# Reading the interface between a minibinder and a bacterial toxin

A tryptophan, the only one in the target sequence, sits on a strand at the binding site, among hydrophobic side chains and near a charged helix. The target is a bacterial toxin, or possibly one domain of it, and the binder is an 83-residue miniprotein. All structures and binding effects here are predicted by computation, not measured.

Target sequence: MLFVESHHFTKTLLDHLTDEEYRGLQERLISTPTAGDVMPGCGGLRKIRHGDPRRGKGRRGGIRIIYLYLPEPHWLFLLDLYGKDEQDDLTPQEKRILARLAGQIKDEVRTRLIKRTR

Starting binder: MSDRDTWRLSLVEPGPPEPRLVARGRLRRLARDGSLRRYVLELRHRDDERPDRVRSIRVEATSPDGLARAAEIAAREAERFLA

The two are predicted to dock like this:
């Protein structure tokens, strides 16, 4: 599986997860890429909750990851991450930005596949 | 918070016994040359002879397809090191 991190995701990741905890998230998504709930009207974006039950203390137990999974070619785009103690949900503006990005990603992948069928 | 300039890539092979990081990369968008975007992809792989060392490959690509093309190059180069 190829994981593609946005710049924002990569920066935010350092404040919330250790490398070991991030590998655990990747392991879950490799096993079940569709584990996150589909966000309505956001271009196929999904939201997954992640945390370490053994560390259920503090903010790490309540993070949300926003991602886009493309079954063909098995790529997963990690777009945003936030703690539940920081916000309950994305703002309408944040959702619009991420949905536009998801649309751009899907269009680029679709264009690539069309070229292969000529 | 701009998504346009730099992306981090991780190619992870599923287990058993556990998932293994095969390659890690950075895709950086360069200045335009006319209507075309230029990208630099920097990949890091484990050295097969020295597993504690990392080998780096830099690939420069020009593509109107942008991120999807760069991700395809990263996946292909990572698979090449696995073979």
């Amino acid at each position: 599986m190829l994981f593609v991190e946005s710049h924002h995701f990569t920066k935010t990741l350092l404040d919330h997860l250790t490398d070991e905890e991030y590998r655990g998230l990747q392991e879950r998504l490799i096993s079940t890429p569709t584990a996150g709930d589909v966000m309505p009207g956001c271009g196929g974006l999904r939201k997954i909750r992640h945390g370490d039950p053994r560390r259920g203390k503090g903010r790490r137990g309540g993070i949300r990851i926003i991602y886009l999974y493309l079954p063909e070619p098995h790529w997963l785009f990690l777009l945003d991450l936030y703690g539940k103690d920081e916000q309950d949900d994305l703002t309408p503006q944040e959702k619009r930005i991420l949905a536009r990005l998801a649309g751009q990603i899907k269009d680029e992948v679709r264009t690539r596949l069309i070229k292969r069928t000529r | 918070m701009s998504d346009r300039d730099t992306w981090r890539l991780s190619l992870v092979e599923p287990g058993p016994p556990e998932p293994r990081l095969v390659a890690r990369g950075r895709l950086r968008r360069l200045a335009r040359d006319g209507s075309l975007r230029r990208y630099v992809l920097e990949l890091r792989h484990r050295d097969d002879e020295r597993p504690d060392r990392v080998r780096s490959i830099r690939v420069e690509a020009t593509s109107p397809d942008g991120l999807a093309r760069a991700a395809e190059i990263a996946a292909r180069e990572a698979e090449r090191f696995l073979a």

Each candidate edits the template, meaning the best binder so far. Edited positions always belong to the binder.

## Candidate 1: p.Val12Ile

Problem: Val12, on the binder's first strand, pairs its backbone with target Met1 and rests against target Phe3 and Ile30. What does isoleucine do here?

Solution: The edit is predicted to be helpful and enters the template. Ile12 keeps those contacts and also reaches target Gln26. Its extra carbon probably fills more space while preserving the branched shape that suits a strand.

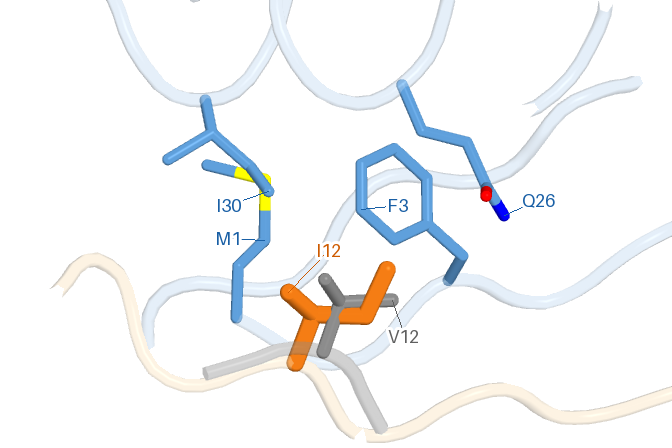
The p.Val12Ile site, with the old side chain gray, the new one orange, and target Met1, Phe3, Gln26 and Ile30 blue. Here and below, any dashes link polar atoms that lie close in one sampled model; the discussion ignores those that don't recur across predictions.

## Candidate 2: p.Glu49Asp, p.Pro64Glu and p.Ala71Leu

Problem: Binder loop residues Glu49 and Pro64 make no lasting contact with the target, while Ala71, on the binder's helix, touches target Trp75. What follows when all three change?

Solution: This candidate is predicted to bind much more tightly and becomes the template. Leu71 nestles against target Leu2, Val4, Trp75 and Phe77. Asp49 finds no partner, and Glu64 only grazes target Glu108, Thr111 and Lys115. Binder Trp7 loses contact with target Leu79. Filling the hydrophobic patch is the likeliest explanation, although this candidate cannot separate the three edits.

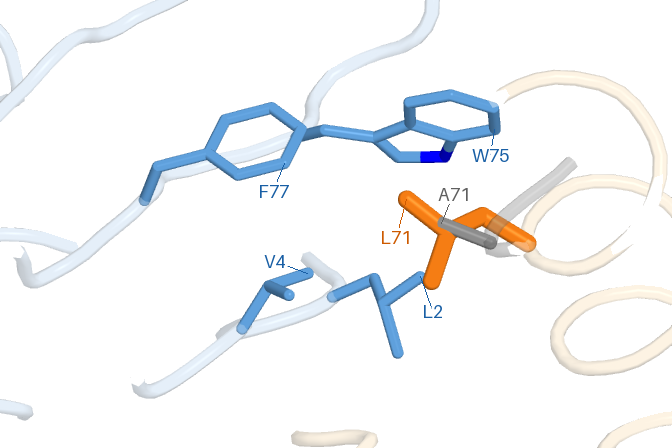
The p.Ala71Leu site with target Leu2, Val4, Trp75 and Phe77.

## Candidate 3: p.Leu9Met and p.Pro19Gly

Problem: The binder's strand residue Leu9 lies against target Val4, and its loop residue Pro19 against target Glu27 and Ile30. How do methionine and glycine compare?

Solution: The pair is predicted to be very damaging and is dropped. Met9 still meets Val4, while Gly19 trades proline's packing for a backbone hydrogen bond to Glu27. Binder Trp7 gains target Leu79 and Leu101, but binder Asp65 loses its packing against target Thr111 and Lys115, and binder Gly66 its hydrogen bond to target Glu108. Added flexibility at either edited position could be responsible.

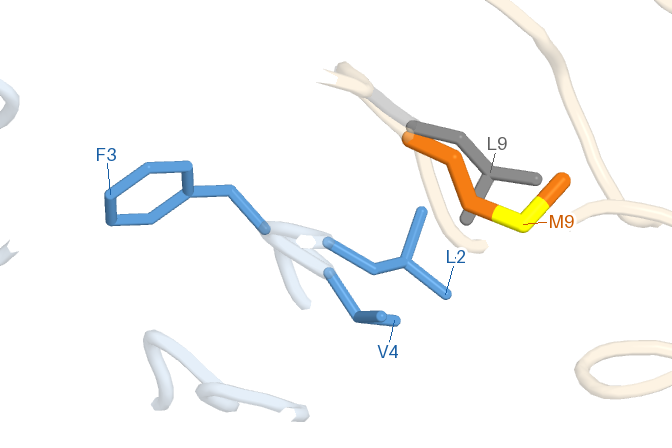
The p.Leu9Met site with target Leu2, Phe3 and Val4.

## Candidate 4: p.Arg4Asn

Problem: In this template, binder loop residue Arg4 has no consistent partner on the target. Does a shorter, neutral side chain matter?

Solution: Asparagine is predicted to be harmless, and the template keeps arginine. Asn4 touches target Leu101 and binder Trp7 regains target Leu79, but these contacts apparently add little.

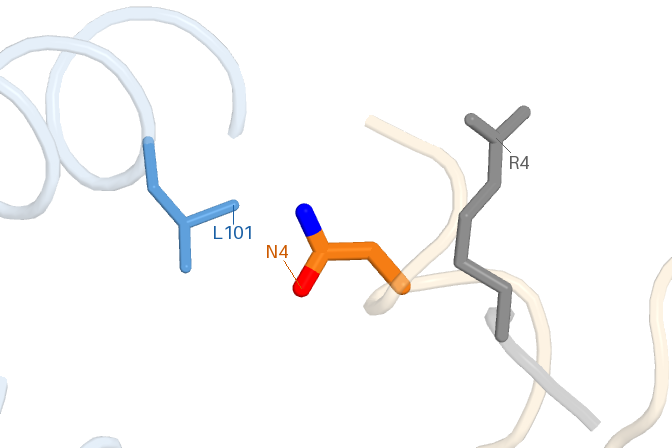
The p.Arg4Asn site near target Leu101, with the old binder superimposed on the new pose.

## Candidate 5: p.Ile12Leu

Problem: Binder Ile12 pairs with target Met1 and contacts target Phe3, Gln26 and Ile30. What happens when its branch point moves?

Solution: The swap is predicted to be tolerated, without a gain, so Ile12 stays. Leu12 makes the same contacts, while binder Glu18 comes near the like charge of target Glu27. Hydrophobic bulk seems to count for more than branching here.

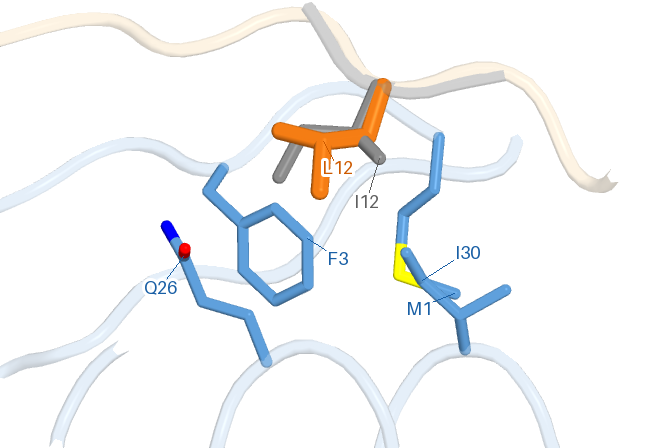
The p.Ile12Leu site with target Met1, Phe3, Gln26 and Ile30.

## Candidate 6: p.Ile57Leu and p.Ala78Val

Problem: Neither Ile57, on the binder's fourth strand, nor Ala78, on its helix, steadily touches the target. What comes of these two hydrophobic swaps?

Solution: The candidate is predicted to bind far more weakly and is set aside. Neither new residue engages the target, yet binder Asp65 loses its packing against target Thr111 and Lys115 and its salt bridge to the latter. Altered packing within the binder might shift that loop, but the contacts do not establish a cause.

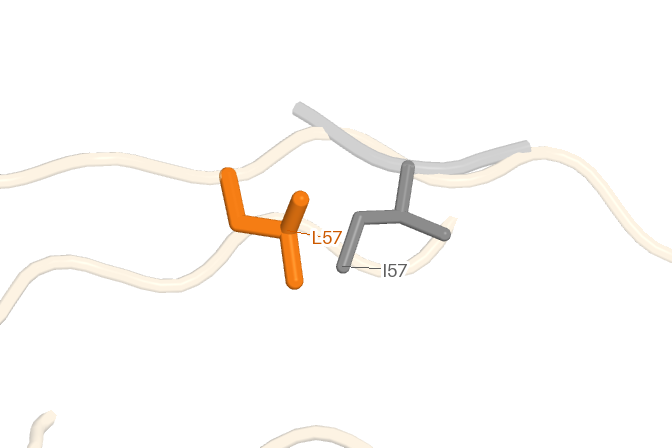
The p.Ile57Leu site, with the old binder superimposed on the new pose and no target residue near enough to draw.

## Candidate 7: p.Ser56Thr and p.Ala75Glu

Problem: Ser56, on the binder's fourth strand, has no regular target contact, and its helix residue Ala75 just brushes target Leu2. How do threonine and glutamate fare?

Solution: Together they are predicted to be advantageous, and both join the template. Thr56 remains outside the interface, while Glu75 lightly touches target Leu2, Pro73 and Trp75. Such faint contacts explain little. Threonine's preference for strands or glutamate's longer reach may contribute.

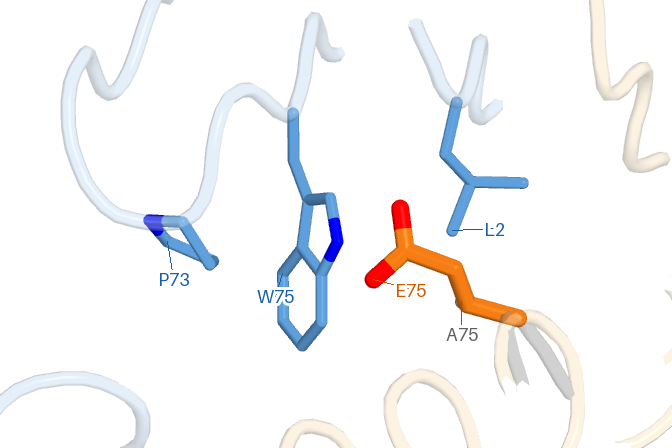
The p.Ala75Glu site with target Leu2, Pro73 and Trp75.

## Candidate 8: p.Pro19Asn

Problem: Binder Pro19 leans on target Glu27 and Ile30. What if asparagine replaces its ring?

Solution: Predicted binding is essentially unchanged, and proline stays. Asn19 keeps the Ile30 contact but loses Glu27, suggesting that neither the ring nor its packing against Glu27 is essential.

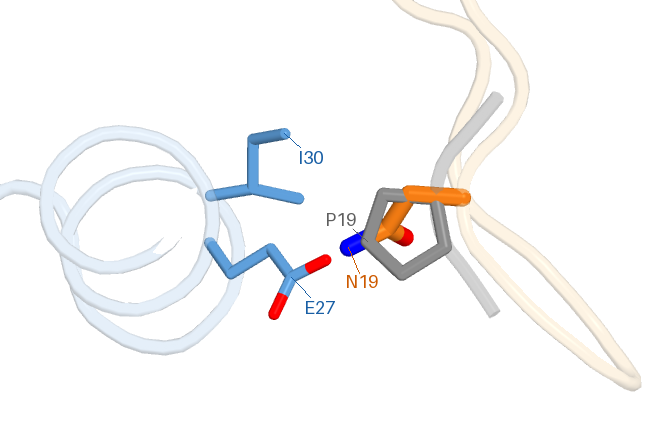
The p.Pro19Asn site with target Glu27 and Ile30.

## Candidate 9: p.Thr6Val

Problem: Thr6, on the binder's first strand, shares a backbone hydrogen bond with target His7. What does exchanging its hydroxyl for a methyl do?

Solution: The edit is predicted to be neutral and is not carried forward. Val6 keeps the bond and adds packing against His7. This position probably works mainly through its backbone.

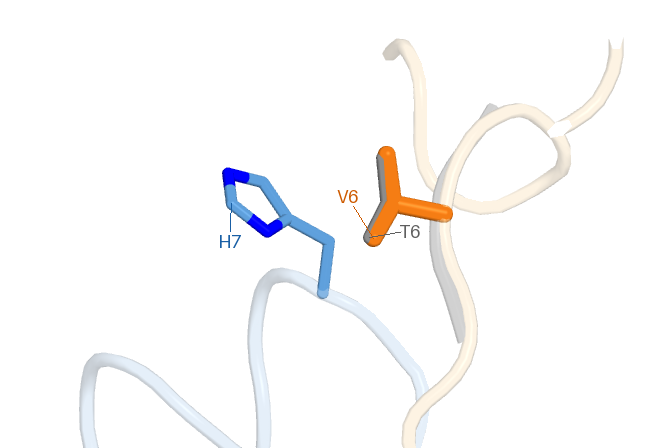
The p.Thr6Val site beside target His7.

## Candidate 10: p.Glu75Gln

Problem: Binder Glu75 skims target Leu2, Pro73 and Trp75. Does removing its charge change anything?

Solution: Glutamine is predicted to be tolerated but no better, so the template stands. Gln75 forms a hydrogen bond to target Trp75, while binder Arg4 loses one that it makes to target Gln104 in this template. The two changes may offset each other, and a negative charge seems unnecessary here.

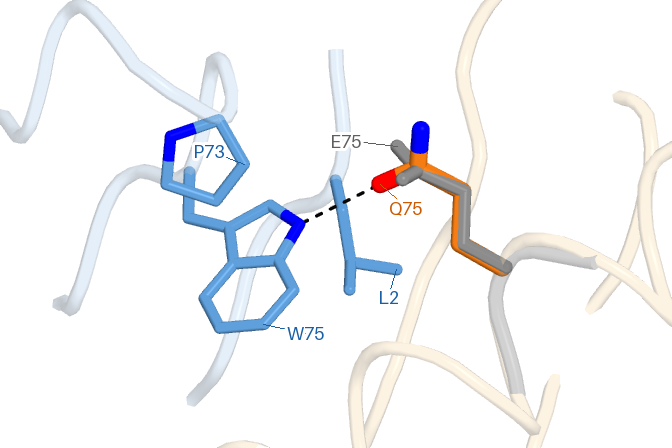
The p.Glu75Gln site with target Leu2, Pro73 and Trp75.

## Candidate 11: p.Thr6Val, p.Pro19Asn and p.Ala83Arg

Problem: Binder Thr6 pairs with target His7, binder Pro19 meets target Glu27 and Ile30, and the binder's terminal Ala83 has no stable target contact. How do the three edits combine?

Solution: The combination is predicted to be harmless, leaving the template as it is. Val6 keeps its backbone bond and rests against His7, Asn19 retains only Ile30, and Arg83 finds no partner. The first two edits appear to behave as they do separately.

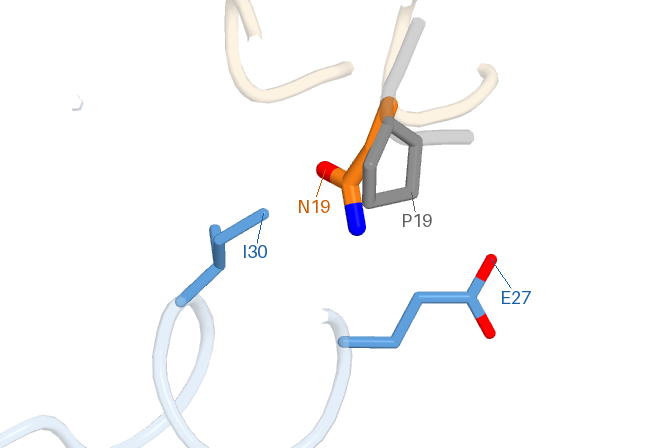
The p.Pro19Asn site in this combination, with target Glu27 and Ile30.

## Candidate 12: p.Thr6Val and p.Gly66Ala

Problem: Binder Thr6 bonds to target His7, and Gly66, at the start of the binder's helix, to target Glu108, each through its backbone. What effect do valine and alanine have?

Solution: Binding is predicted to stay about the same, and neither edit is adopted. Both hydrogen bonds persist, presumably because they do not depend on these side chains.

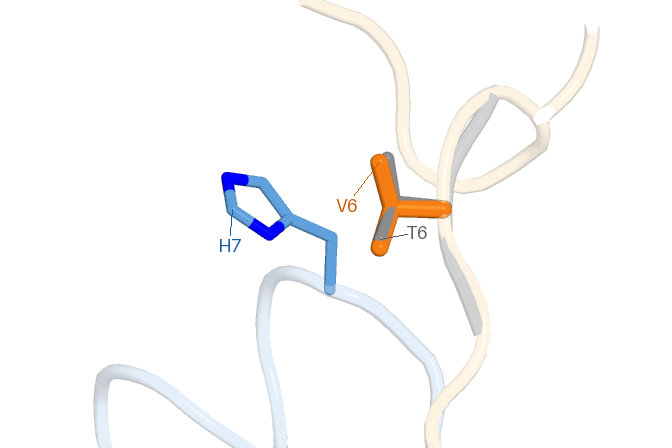
The p.Thr6Val site in this pair of edits, beside target His7.

## Candidate 13: p.Leu71Ala

Problem: Binder Leu71 contacts target Leu2, Val4, Trp75 and Phe77. What happens when it alone returns to alanine?

Solution: The reversal is predicted to be harmful, so leucine stays. Ala71 reaches only Trp75. Binder Arg4 and Gly66 also lose their hydrogen bonds to target Gln104 and Glu108, and binder Asp65 its packing against target Lys115. This isolates a contribution from Leu71, which probably fills the patch and steadies neighboring contacts.

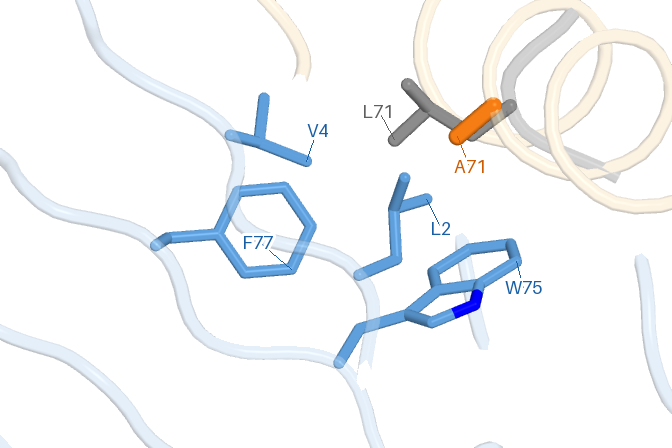
The p.Leu71Ala site with target Leu2, Val4, Trp75 and Phe77.

## Candidate 14: p.Trp7Asn

Problem: Trp7, on the binder's first strand, lies along target Val4, Glu5 and Ser6. How does asparagine do in its place?

Solution: This edit is predicted to be severely damaging and is discarded. The binder can no longer be placed reliably on the target, so no new contacts can be described. The broad aromatic ring probably anchors the strand in a way that a small polar group cannot.

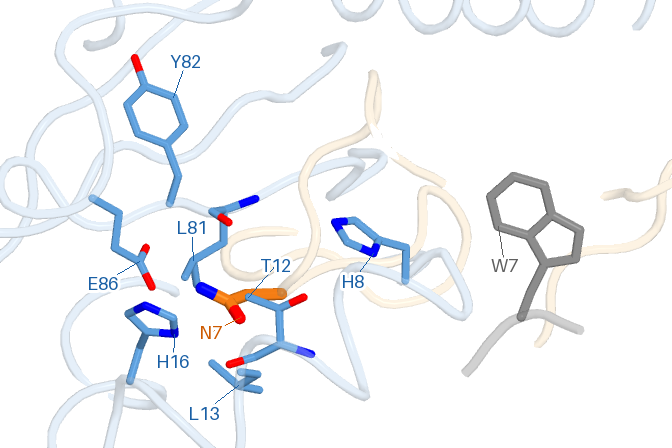
The p.Trp7Asn variant superimposed on the earlier design's pose, with target His8, Thr12, Leu13, His16, Leu81, Tyr82 and Glu86.

## Candidate 15: p.Thr6Val, p.Leu9Val and p.Asp48Pro

Problem: Binder Thr6 pairs with target His7, binder Leu9 touches target Val4, and binder loop residue Asp48 has no persistent target contact. What do two valines and a proline bring?

Solution: The candidate is predicted to bind more weakly and is not kept. Val6 bonds to and packs against His7, Val9 still touches target Val4, and binder Glu72 gains packing against target Arg116. These contacts do not explain the decline. Since p.Thr6Val alone appears neutral, suspicion falls on the shorter Val9 or on loop strain from Pro48.

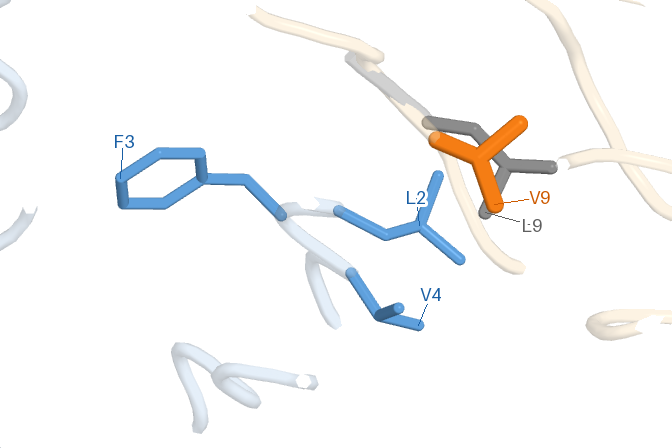
The p.Leu9Val site with target Leu2, Phe3 and Val4.

## Candidate 16: p.Arg4Asn, p.Arg69His and p.Leu71Gly

Problem: Binder Arg4 now rests against target Leu101 and Gln104, hydrogen-bonding to the latter. On the binder's helix, Arg69 sits near the like charge of target Arg112, and Leu71 meets target Leu2, Val4, Trp75 and Phe77. What is the net effect of replacing all three?

Solution: The set is predicted to be harmful, and the template stands. His69 packs against Arg112, but Asn4 only grazes target Ser6 and His7, and Gly71 scarcely reaches Leu2 and Trp75. Binder Leu9 shifts from target Val4 to Leu2, and binder Leu67 and Glu72 gain packing against target Phe77 and Arg112. Binder Asp65 loses its packing against target Lys115, and binder Gly66 its bond to target Glu108. Given candidate 13, losing leucine is a likely cause, though the other edits may share in it.

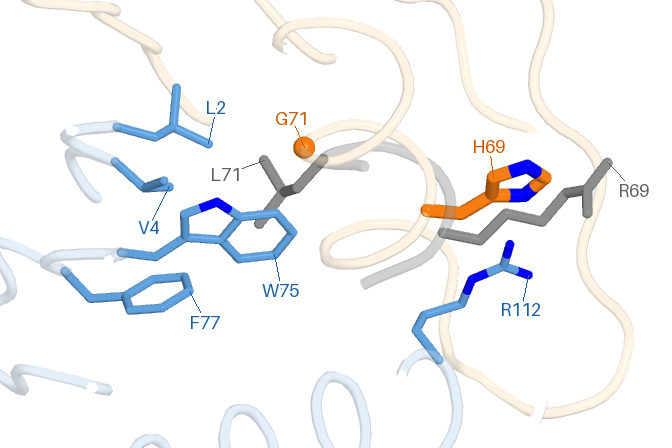
The p.Leu71Gly and p.Arg69His sites with target Leu2, Val4, Trp75, Phe77 and Arg112.

## The resulting binder

Candidate 7 is the best overall and is predicted to bind far more tightly than the starting design. It carries p.Val12Ile, p.Glu49Asp, p.Ser56Thr, p.Pro64Glu, p.Ala71Leu and p.Ala75Glu.

Final binder: MSDRDTWRLSLIEPGPPEPRLVARGRLRRLARDGSLRRYVLELRHRDDDRPDRVRTIRVEATSEDGLARALEIAEREAERFLA

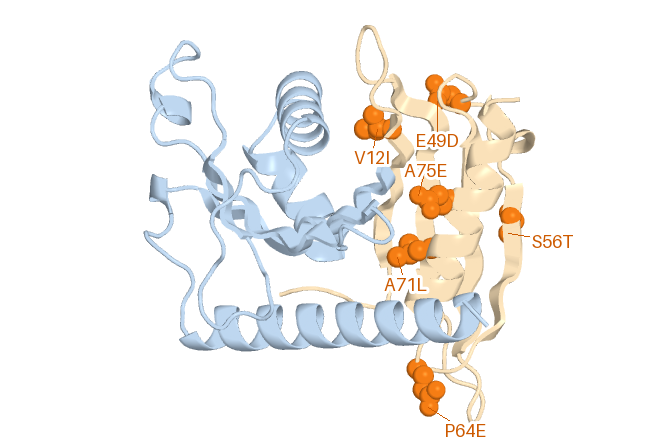
The whole final complex, with the target pale blue, the binder pale orange, and side chains that differ from the start as orange spheres.

## What this target wants

The predictions favor a binder strand whose backbone, at positions 6, 8, 10 and 12, pairs with target His7, Glu5, Phe3 and Met1. Along it, they favor tryptophan at 7 and isoleucine or leucine at 12, while binder Arg8 forms a salt bridge to target Glu5. Leucine is the safest choice at 9, although its replacements appear only alongside other edits. In the following loop, proline or asparagine at 19 maintains contact with target Ile30.

On the binder's helix, the predictions favor a bulky hydrophobic side chain, leucine, at 71, facing target Leu2, Val4, Trp75 and Phe77. Nearby, the backbone of binder residues 66 to 68 bonds to target Glu108. Binder Asp65 forms a salt bridge with target Lys115, and binder Glu72 with target Arg112 and Arg116, though no edit tests these acids directly. Binder Thr56 and Glu75 are favored as a pair, with glutamine serving equally at 75.

The predictions argue against a small polar residue at binder position 7 and a tiny one at 71. They also counsel caution with glycine at 19, proline at 48 and hydrophobic swaps at 57 and 78, each seen only in combination. An added contact does not by itself mean tighter predicted binding.